Student: What kind of surface does this nanobody cover?

Tutor: A mostly helical patch on a bacterial DUF4298 domain-containing protein, where aromatic and aliphatic side chains lie among glutamates and lysines. All structures and binding verdicts here come from computation, with no measurements behind them.

Student: Here are the sequences, numbered straight along each chain rather than by an antibody scheme.

Target: MIDTVKAAPAMALSPQAGLLLTKIADTPDLETAMWKVLHDYTTLKIQQLSQQIKAFEQKWCMSFEEFAQRCEEGTLGQDPYAYEVESDFWEWEKAVTLLAHYEALRARWM

Starting nanobody: QVQLVESGGGLVQAGGSLRLSCAASGFTDRFESMYWYRQAPGKEREWVAAIFASRDRTRYADSVKGRFTISRDNAKNTVYLQMNSLKPEDTAVYYCNVKAFDLFGYEYNYWGQGTQVTVSA

Predicted starting complex, target first:
């Protein structure tokens, strides 16, 4: 069996990064530490995005899909191209898009 | 890596027309809004037109509304600025600008090098 230098664990992760992960996760087991950090990051990101979306839904009293449709149709009740509407549209669409992405990652891999 | 290349500038007489292009490369199916800015000699850079990621919605500065039209060809990743009824006051370097976000959540803001538009009386 020929060992490849590229497959060596030390080349994949520096000792400093490994130590930091074990300190962040409060465990000496590197694999457990990595998965704990990945899980917590994903969970925190989903929570942040969900809170942002909820705030937009409360502000506009509608879903993003309805908001976007009303902007396109001109039935929003105010100028769909006003700075506030355009800024909220960008941030809300970004949040919805990213939330779907992170939820899919969690469901598939975690 | 993203690259923006503007073209289509030049010298034109007042009342004439030009069409600017901004070819963007290095993007995949990202959400991008595309903008045109301009900077006249001795003045600060000012916004001219935008085409937003969602549904190709557009917006224009008051000084160009009704004369300029922004559009894009998503298949070519190219944004256009059709400039009609040009005035000497439109003389400037025109810059393409792209705002985008990736699936990790980072936002990006890219600028082209600009193309000169000169409108003679």
């Amino acid at each position: 069996m020929i060992d490849t230098v590229k497959a060596a664990p030390a080349m994949a992760l520096s000792p400093q990064a490994g130590l930091l992960l074990t300190k962040i996760a409060d465990t000496p087991d590197l694999e457990t530490a990595m998965w704990k950090v990945l899980h917590d990051y994903t969970t925190l990101k989903i929570q942040q995005l969900s809170q942002q979306i909820k705030a937009f839904e409360q502000k506009w009293c509608m879903s993003f899909e309805e908001f976007a449709q009303r902007c396109e149709e001109g039935t929003l009740g105010q100028d769909p191209y006003a700075y506030e509407v355009e800024s909220d549209f960008w941030e809300w669409e970004k949040a919805v898009t990213l939330l779907a992405h992170y939820e899919a990652l969690r469901a598939r891999w975690m | 890596q993203v690259q923006l290349v503007e073209s289509g500038g030049g010298l034109v007489q007042a009342g004439g027309s030009l069409r600017l292009s901004c070819a963007a490369s290095g993007f995949t199916d990202r959400f991008e809004s595309m903008y045109w800015y301009r900077q006249a000699p001795g003045k600060e850079r000012e916004w001219v037109a935008a085409i937003f990621a969602s549904r190709d919605r557009t917006r224009y500065a008051d000084s160009v509304k009704g004369r300029f039209t922004i559009s894009r060809d998503n298949a070519k990743n190219t944004v256009y600025l059709q400039m009609n009824s040009l005035k000497p006051e439109d003389t400037a370097v025109y810059y393409c600008n792209v705002k985008a976000f990736d699936l990790f959540g980072y936002e990006y803001n890219y600028w082209g090098q600009g193309t000169q538009v000169t409108v003679s009386a």

Mutations are always in the nanobody, and each variant is compared with the working design, the best so far. What about F31->D, where the CDR1 ring rests on the target's T97?

Tutor: By the model, it is about as likely to bind, so the starting design stays. D31 only grazes T97, suggesting that the ring contributes little at this stage.

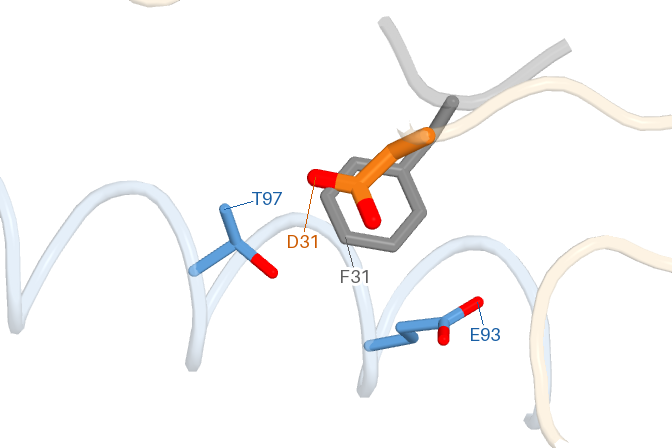
F31->D near the target's E93 and T97, with the old side chain gray, the new one orange and target residues blue. Here and below, any dashes link polar atoms that lie close in one sampled model; the description keeps to bonds found in a majority of the models.

Student: And F31->H + S33->P + R59->K? Besides F31 on T97, S33 brushes the target's W90 and R59 lies against its Y81.

Tutor: The predicted odds hardly move, so none is kept. The pose shifts: H31 has no steady partner, P33 meets W90, and K59 lies on Y81 and hydrogen-bonds to its backbone. Gains and losses may cancel.

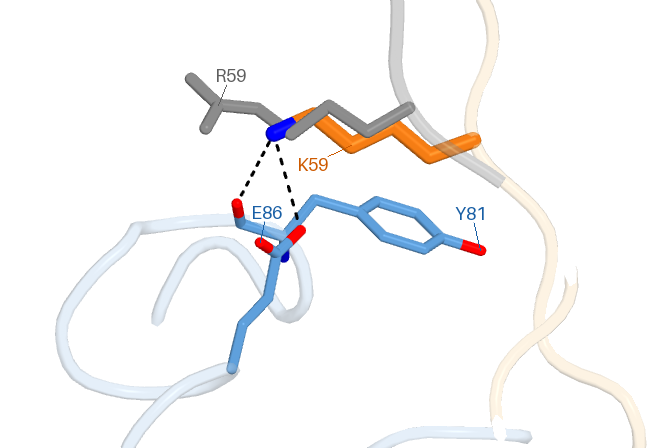
R59->K with the target's Y81 and E86.

Student: In CDR2, R57 leans on the target's F89. What does R57->S do?

Tutor: The model rates it more likely to bind, and it becomes the working design. S57 only skims the target's E72 and F89, but the nanobody's S54 now nestles against the target's E93 with a hydrogen bond. Removing a long side chain may let the loop settle differently.

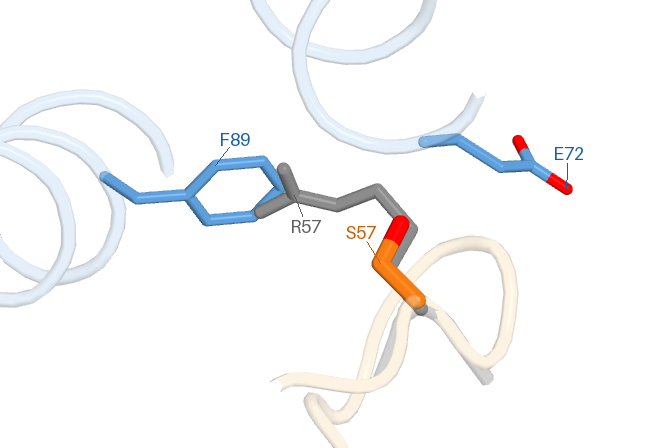
R57->S near the target's E72 and F89, with the old binder laid onto the new pose.

Student: A53 has only slight contact with the target's E93. How does A53->H fare?

Tutor: It is neither more nor less likely to bind in the model, and is set aside. H53 still just brushes E93, although the nanobody's Y35 picks up the target's E86. The added bulk seems to go unused.

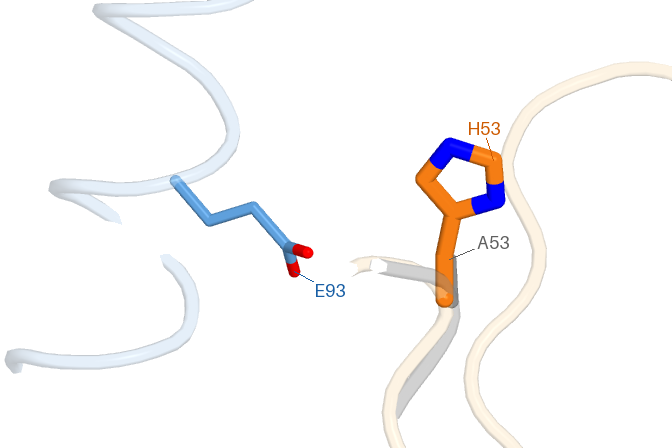
A53->H beside the target's E93.

Student: Take F52->L + R59->G + F101->D. On the target, F52 contacts F89, R59 contacts C71, Y81 and F89, and F101 in CDR3 lies across W90, K94, T97 and L98.

Tutor: Binding becomes far less likely, by the model, so we discard it. No reliable pose emerges. Stripping packing surface and putting a charge against largely nonpolar groups could both hurt, but the blame cannot be divided.

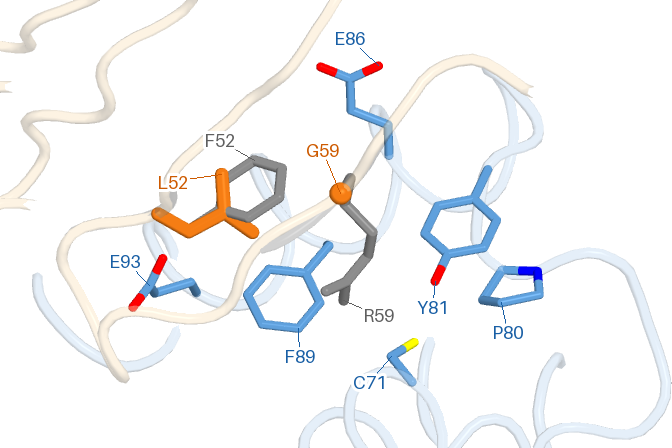
R59->G and F52->L near the target's C71, P80, Y81, E86, F89 and E93, with the variant laid onto the earlier design's pose.

Student: What about F101->I + F104->S + G105->A? F101 covers that same patch, F104 sits on the target's Y41, and G105's backbone hydrogen-bonds to its K94.

Tutor: This variant is much less likely to bind, by the model, and is dropped. It cannot be placed with confidence. Losing both rings while restricting a flexible glycine may disrupt the CDR3 tip.

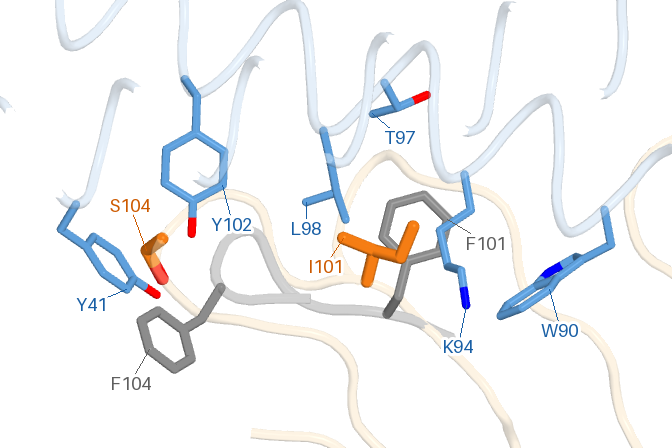
F101->I and F104->S with the target's Y41, W90, K94, T97, L98 and Y102.

Student: And S54->A + S57->A + G105->F? S54 bonds to the target's E93, S57 skims E72 and F89, and G105 bonds to K94.

Tutor: The predicted chance of binding falls steeply, so it is rejected. There is no trustworthy pose. Alanine lacks serine's hydroxyl, and phenylalanine may not fit where glycine does, though neither explanation is isolated.

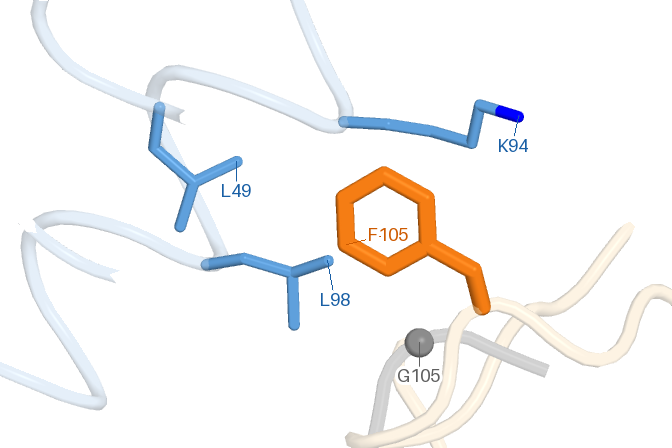
G105->F near the target's L49, K94 and L98.

Student: Suppose F104->L alone replaces the ring on the target's Y41?

Tutor: The model finds binding about equally likely, and F104 stays. L104 lightly touches the target's Y41, K45 and Y102, while the nanobody's R59 leaves Y81. An aromatic ring appears optional here.

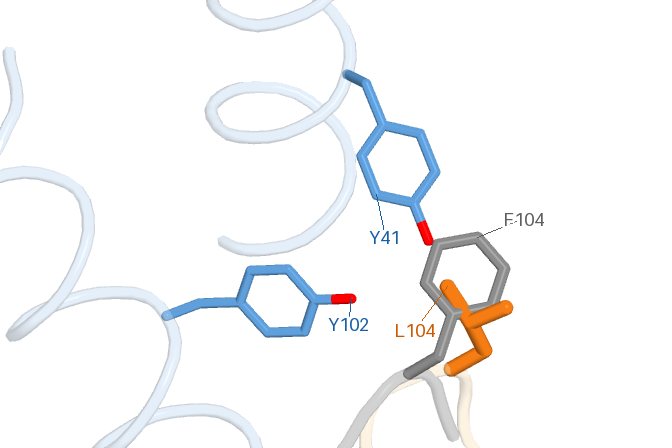
F104->L beside the target's Y41 and Y102.

Student: Consider R55->M + A100->I + E107->Q. R55 rests on the target's A68 and A100 grazes W90. E107 lies against W90 and K94, with a hydrogen bond to the former and a salt bridge to the latter, near the like-charged E91.

Tutor: It is far less likely to bind, by the model, and is not kept. M55 spreads over the target's F64, E65 and A68, I100 still grazes W90, and Q107 keeps its packing and bond there. However, the K94 salt bridge goes, as does R59's contact with Y81. The lost charge is a plausible cause, though confounded by the other mutations.

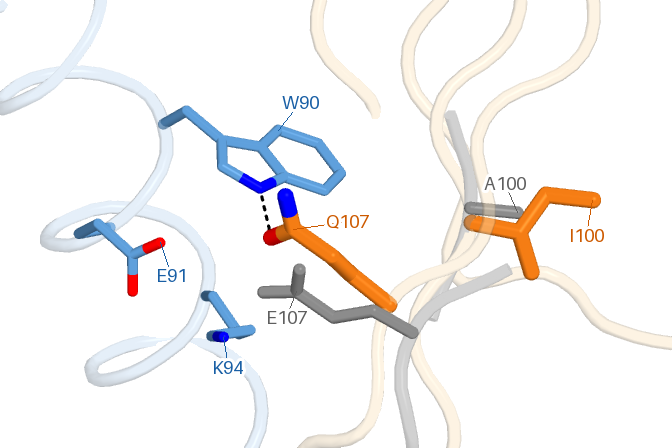
E107->Q and A100->I with the target's W90, E91 and K94.

Student: Y35 sits at the fringe of the target's E86 and W90. What happens with Y35->K?

Tutor: The model judges it less likely to bind, so tyrosine stays. K35 forms a salt bridge with E86, and the nanobody's E32 reaches W90. Yet F31 leaves T97, S33 leaves W90, and S54 loses a hydrogen bond to E93. The new charge pair apparently costs more in nearby fit than it returns.

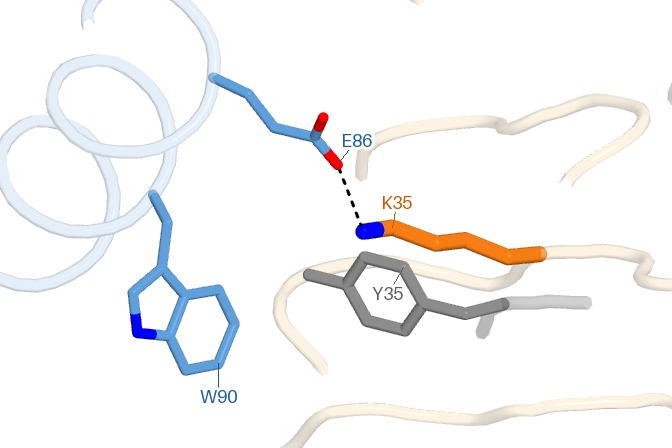
Y35->K with the target's E86 and W90.

Student: How about D102->E, where the aspartate scarcely touches the target's L98?

Tutor: It is much less likely to bind according to the model, and is discarded. No dependable pose remains, which the contacts do not explain. Perhaps the shorter side chain supports CDR3's own shape.

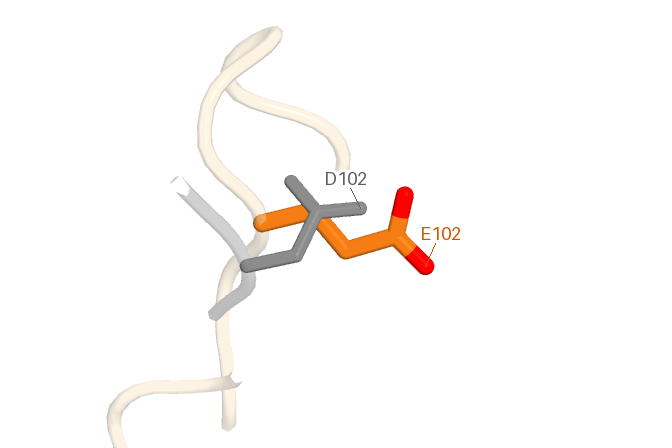
Close-up of D102->E, with no target residue near enough to draw.

Student: What does F101->Q do to the residue spanning the target's W90, K94, T97 and L98?

Tutor: Predicted binding becomes far less likely, with no credible pose, so F101 stays. This single mutation isolates the position. A broad nonpolar ring probably suits the tryptophan, leucine and lysine's carbon chain better than a polar amide does.

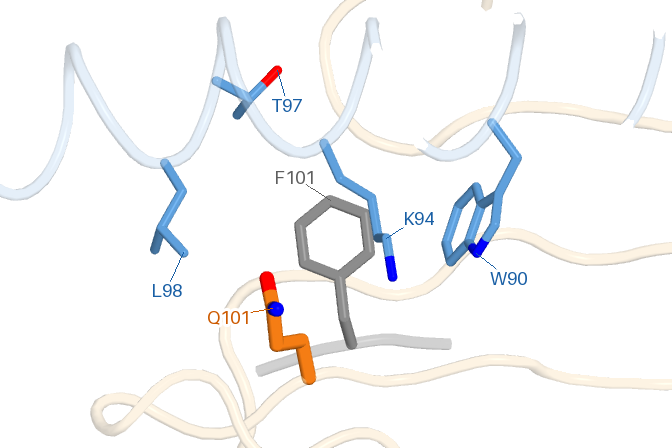
F101->Q with the target's W90, K94, T97 and L98.

Student: K99 lies against the target's W90. And K99->F?

Tutor: By the model, the odds of binding drop sharply, and lysine is retained. The variant has no convincing placement. A rigid ring may not fit where a flexible chain does, and it gives up a positive charge that could favor tryptophan's aromatic face.

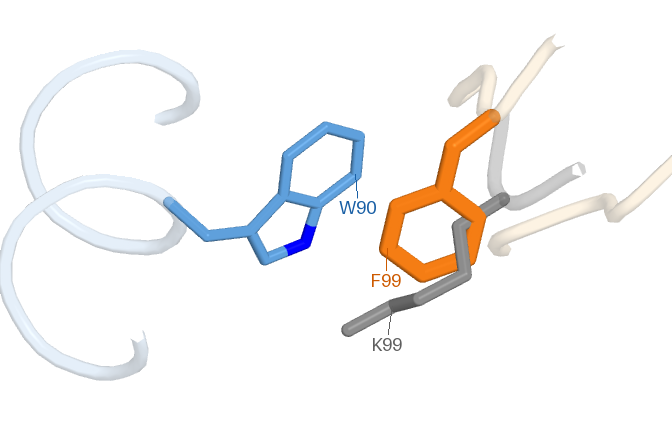
K99->F beside the target's W90.

Student: What of A53->V + L103->V + E107->D? A53 brushes the target's E93, L103 rests on H101, and E107 engages W90 and K94 near E91.

Tutor: This one is more likely to bind, by the model, and all three mutations enter the working design. V53 packs against E93. V103 keeps H101 and adds a backbone hydrogen bond to the target's Y102. D107 preserves the W90 bond and K94 salt bridge. The nanobody's F31 gains L98 and H101, while S33 loosens from W90 and R59 from C71. Shorter CDR3 side chains may allow closer seating, but no single mutation can take the credit.

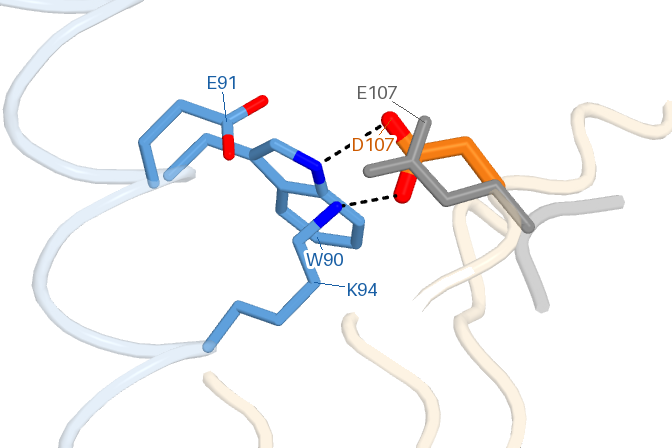
E107->D with the target's W90, E91 and K94.

Student: Then S33->A + F52->Y + V103->L? S33 skims the target's W90 and E93, F52 lies on F89, and V103 holds H101 and Y102.

Tutor: The model makes binding less likely, so the working design stands. A33 meets W90, Y52 trades F89 for a hydrogen bond to E86, and the nanobody's R55 reaches F89. L103 lacks the Y102 bond, F31 loses L98 and H101, and V53 loosens from E93. Undoing those recent gains may explain the decline, though the causes are mixed.

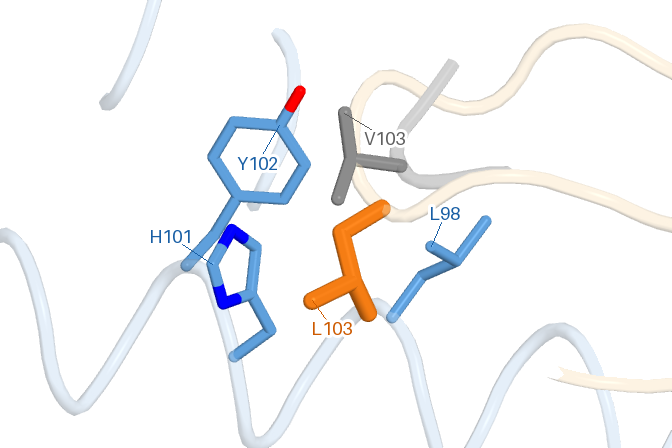
V103->L with the target's L98, H101 and Y102.

Student: R55 now just grazes the target's E65. What about R55->Y?

Tutor: The predicted likelihood of binding is essentially unchanged, and R55 stays. Y55 finds no lasting contact, so this position seems peripheral in the current pose.

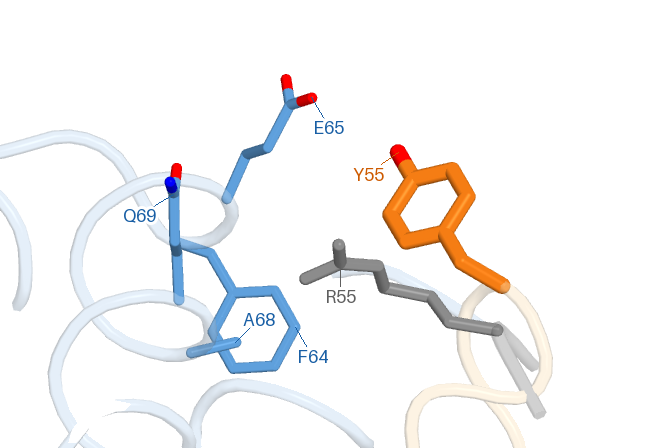
R55->Y near the target's F64, E65, A68 and Q69.

Student: D107 bonds to the target's W90 and pairs with K94, close to E91. How does D107->L fare?

Tutor: Far less likely to bind, says the model, so aspartate stays. No reliable pose is found. Leucine would avoid repulsion from E91, but its side chain offers neither a hydrogen bond nor a salt bridge. With glutamate also workable and the glutamine variant faring badly, an acid seems to matter here.

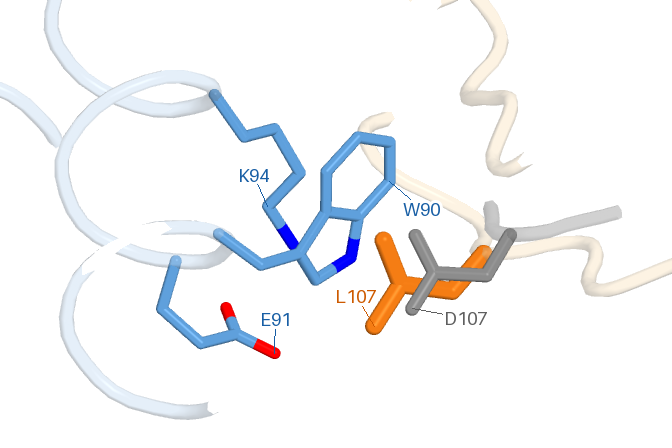
D107->L with the target's W90, E91 and K94.

Student: S57 currently has no steady partner on the target. What does S57->R do?

Tutor: It makes binding more likely, by the model, and joins the working design. R57 now lies along the target's F64 and A68 and forms a salt bridge with E65. Originally this arginine leaned on F89, and removing it helped. The intervening mutations may have positioned it to reach a better-matched site.

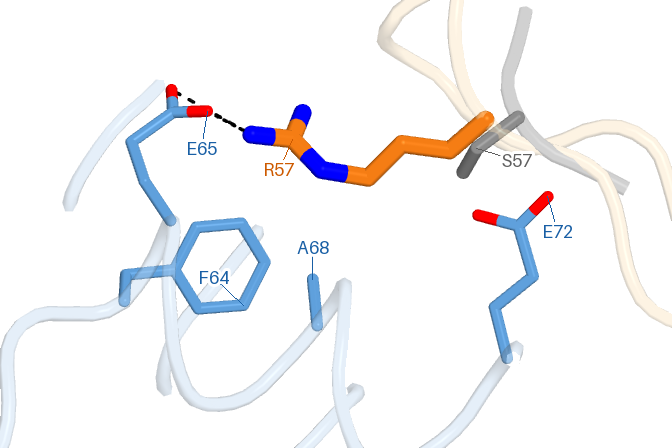
S57->R with the target's F64, E65, A68 and E72.

Student: And K99->R, at the lysine resting on the target's W90?

Tutor: The model sees about the same chance of binding, so K99 stays. R99 rests on W90 too, consistent with a preference for a long, flexible, positive side chain.

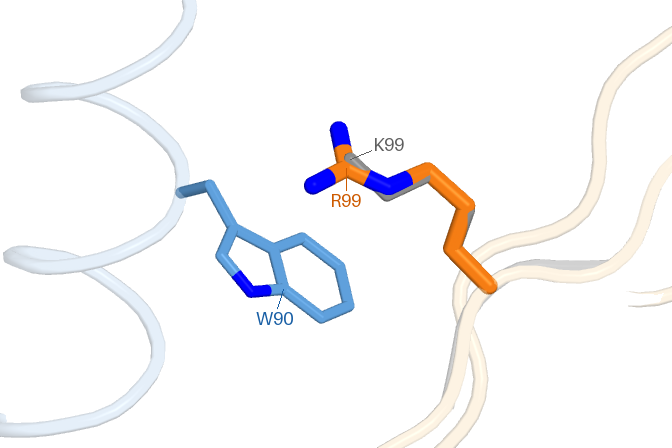
K99->R beside the target's W90.

Student: Which design is best overall?

Tutor: The one carrying A53->V + L103->V + E107->D, with R57 restored. By the model, it is far more likely to bind than the start, and its interface is confidently predicted.

Final nanobody: QVQLVESGGGLVQAGGSLRLSCAASGFTDRFESMYWYRQAPGKEREWVAAIFVSRDRTRYADSVKGRFTISRDNAKNTVYLQMNSLKPEDTAVYYCNVKAFDVFGYDYNYWGQGTQVTVSA

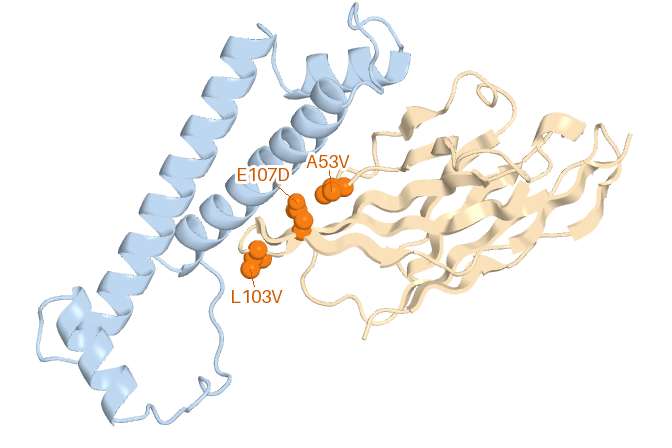
The whole final complex, with the target pale blue, the binder pale orange and side chains that differ from the start as orange spheres.

Student: So what does this target want from a binder?

Tutor: The predictions favor a CDR3 fitted around the target's W90 and K94. That means a nonpolar ring at nanobody position 101, an acid at 107 and lysine or arginine at 99. D102 is best left alone, as is probably G105, though it changes only alongside other mutations. Position 104 accepts phenylalanine or leucine by the target's Y41.

Around that core, the favored design has valines at 53 and 103 against the target's E93 and H101, F31 on T97, L98 and H101, and F52 on F89. The framework's W47 and Y60 meet the target's Y81. Arginine at 57 helps when it can reach E65.

The predictions argue against a polar residue at 101, a ring at 99, losing the charge at 107, lengthening D102, or gaining a salt bridge, as K35 does, at the expense of the surrounding fit.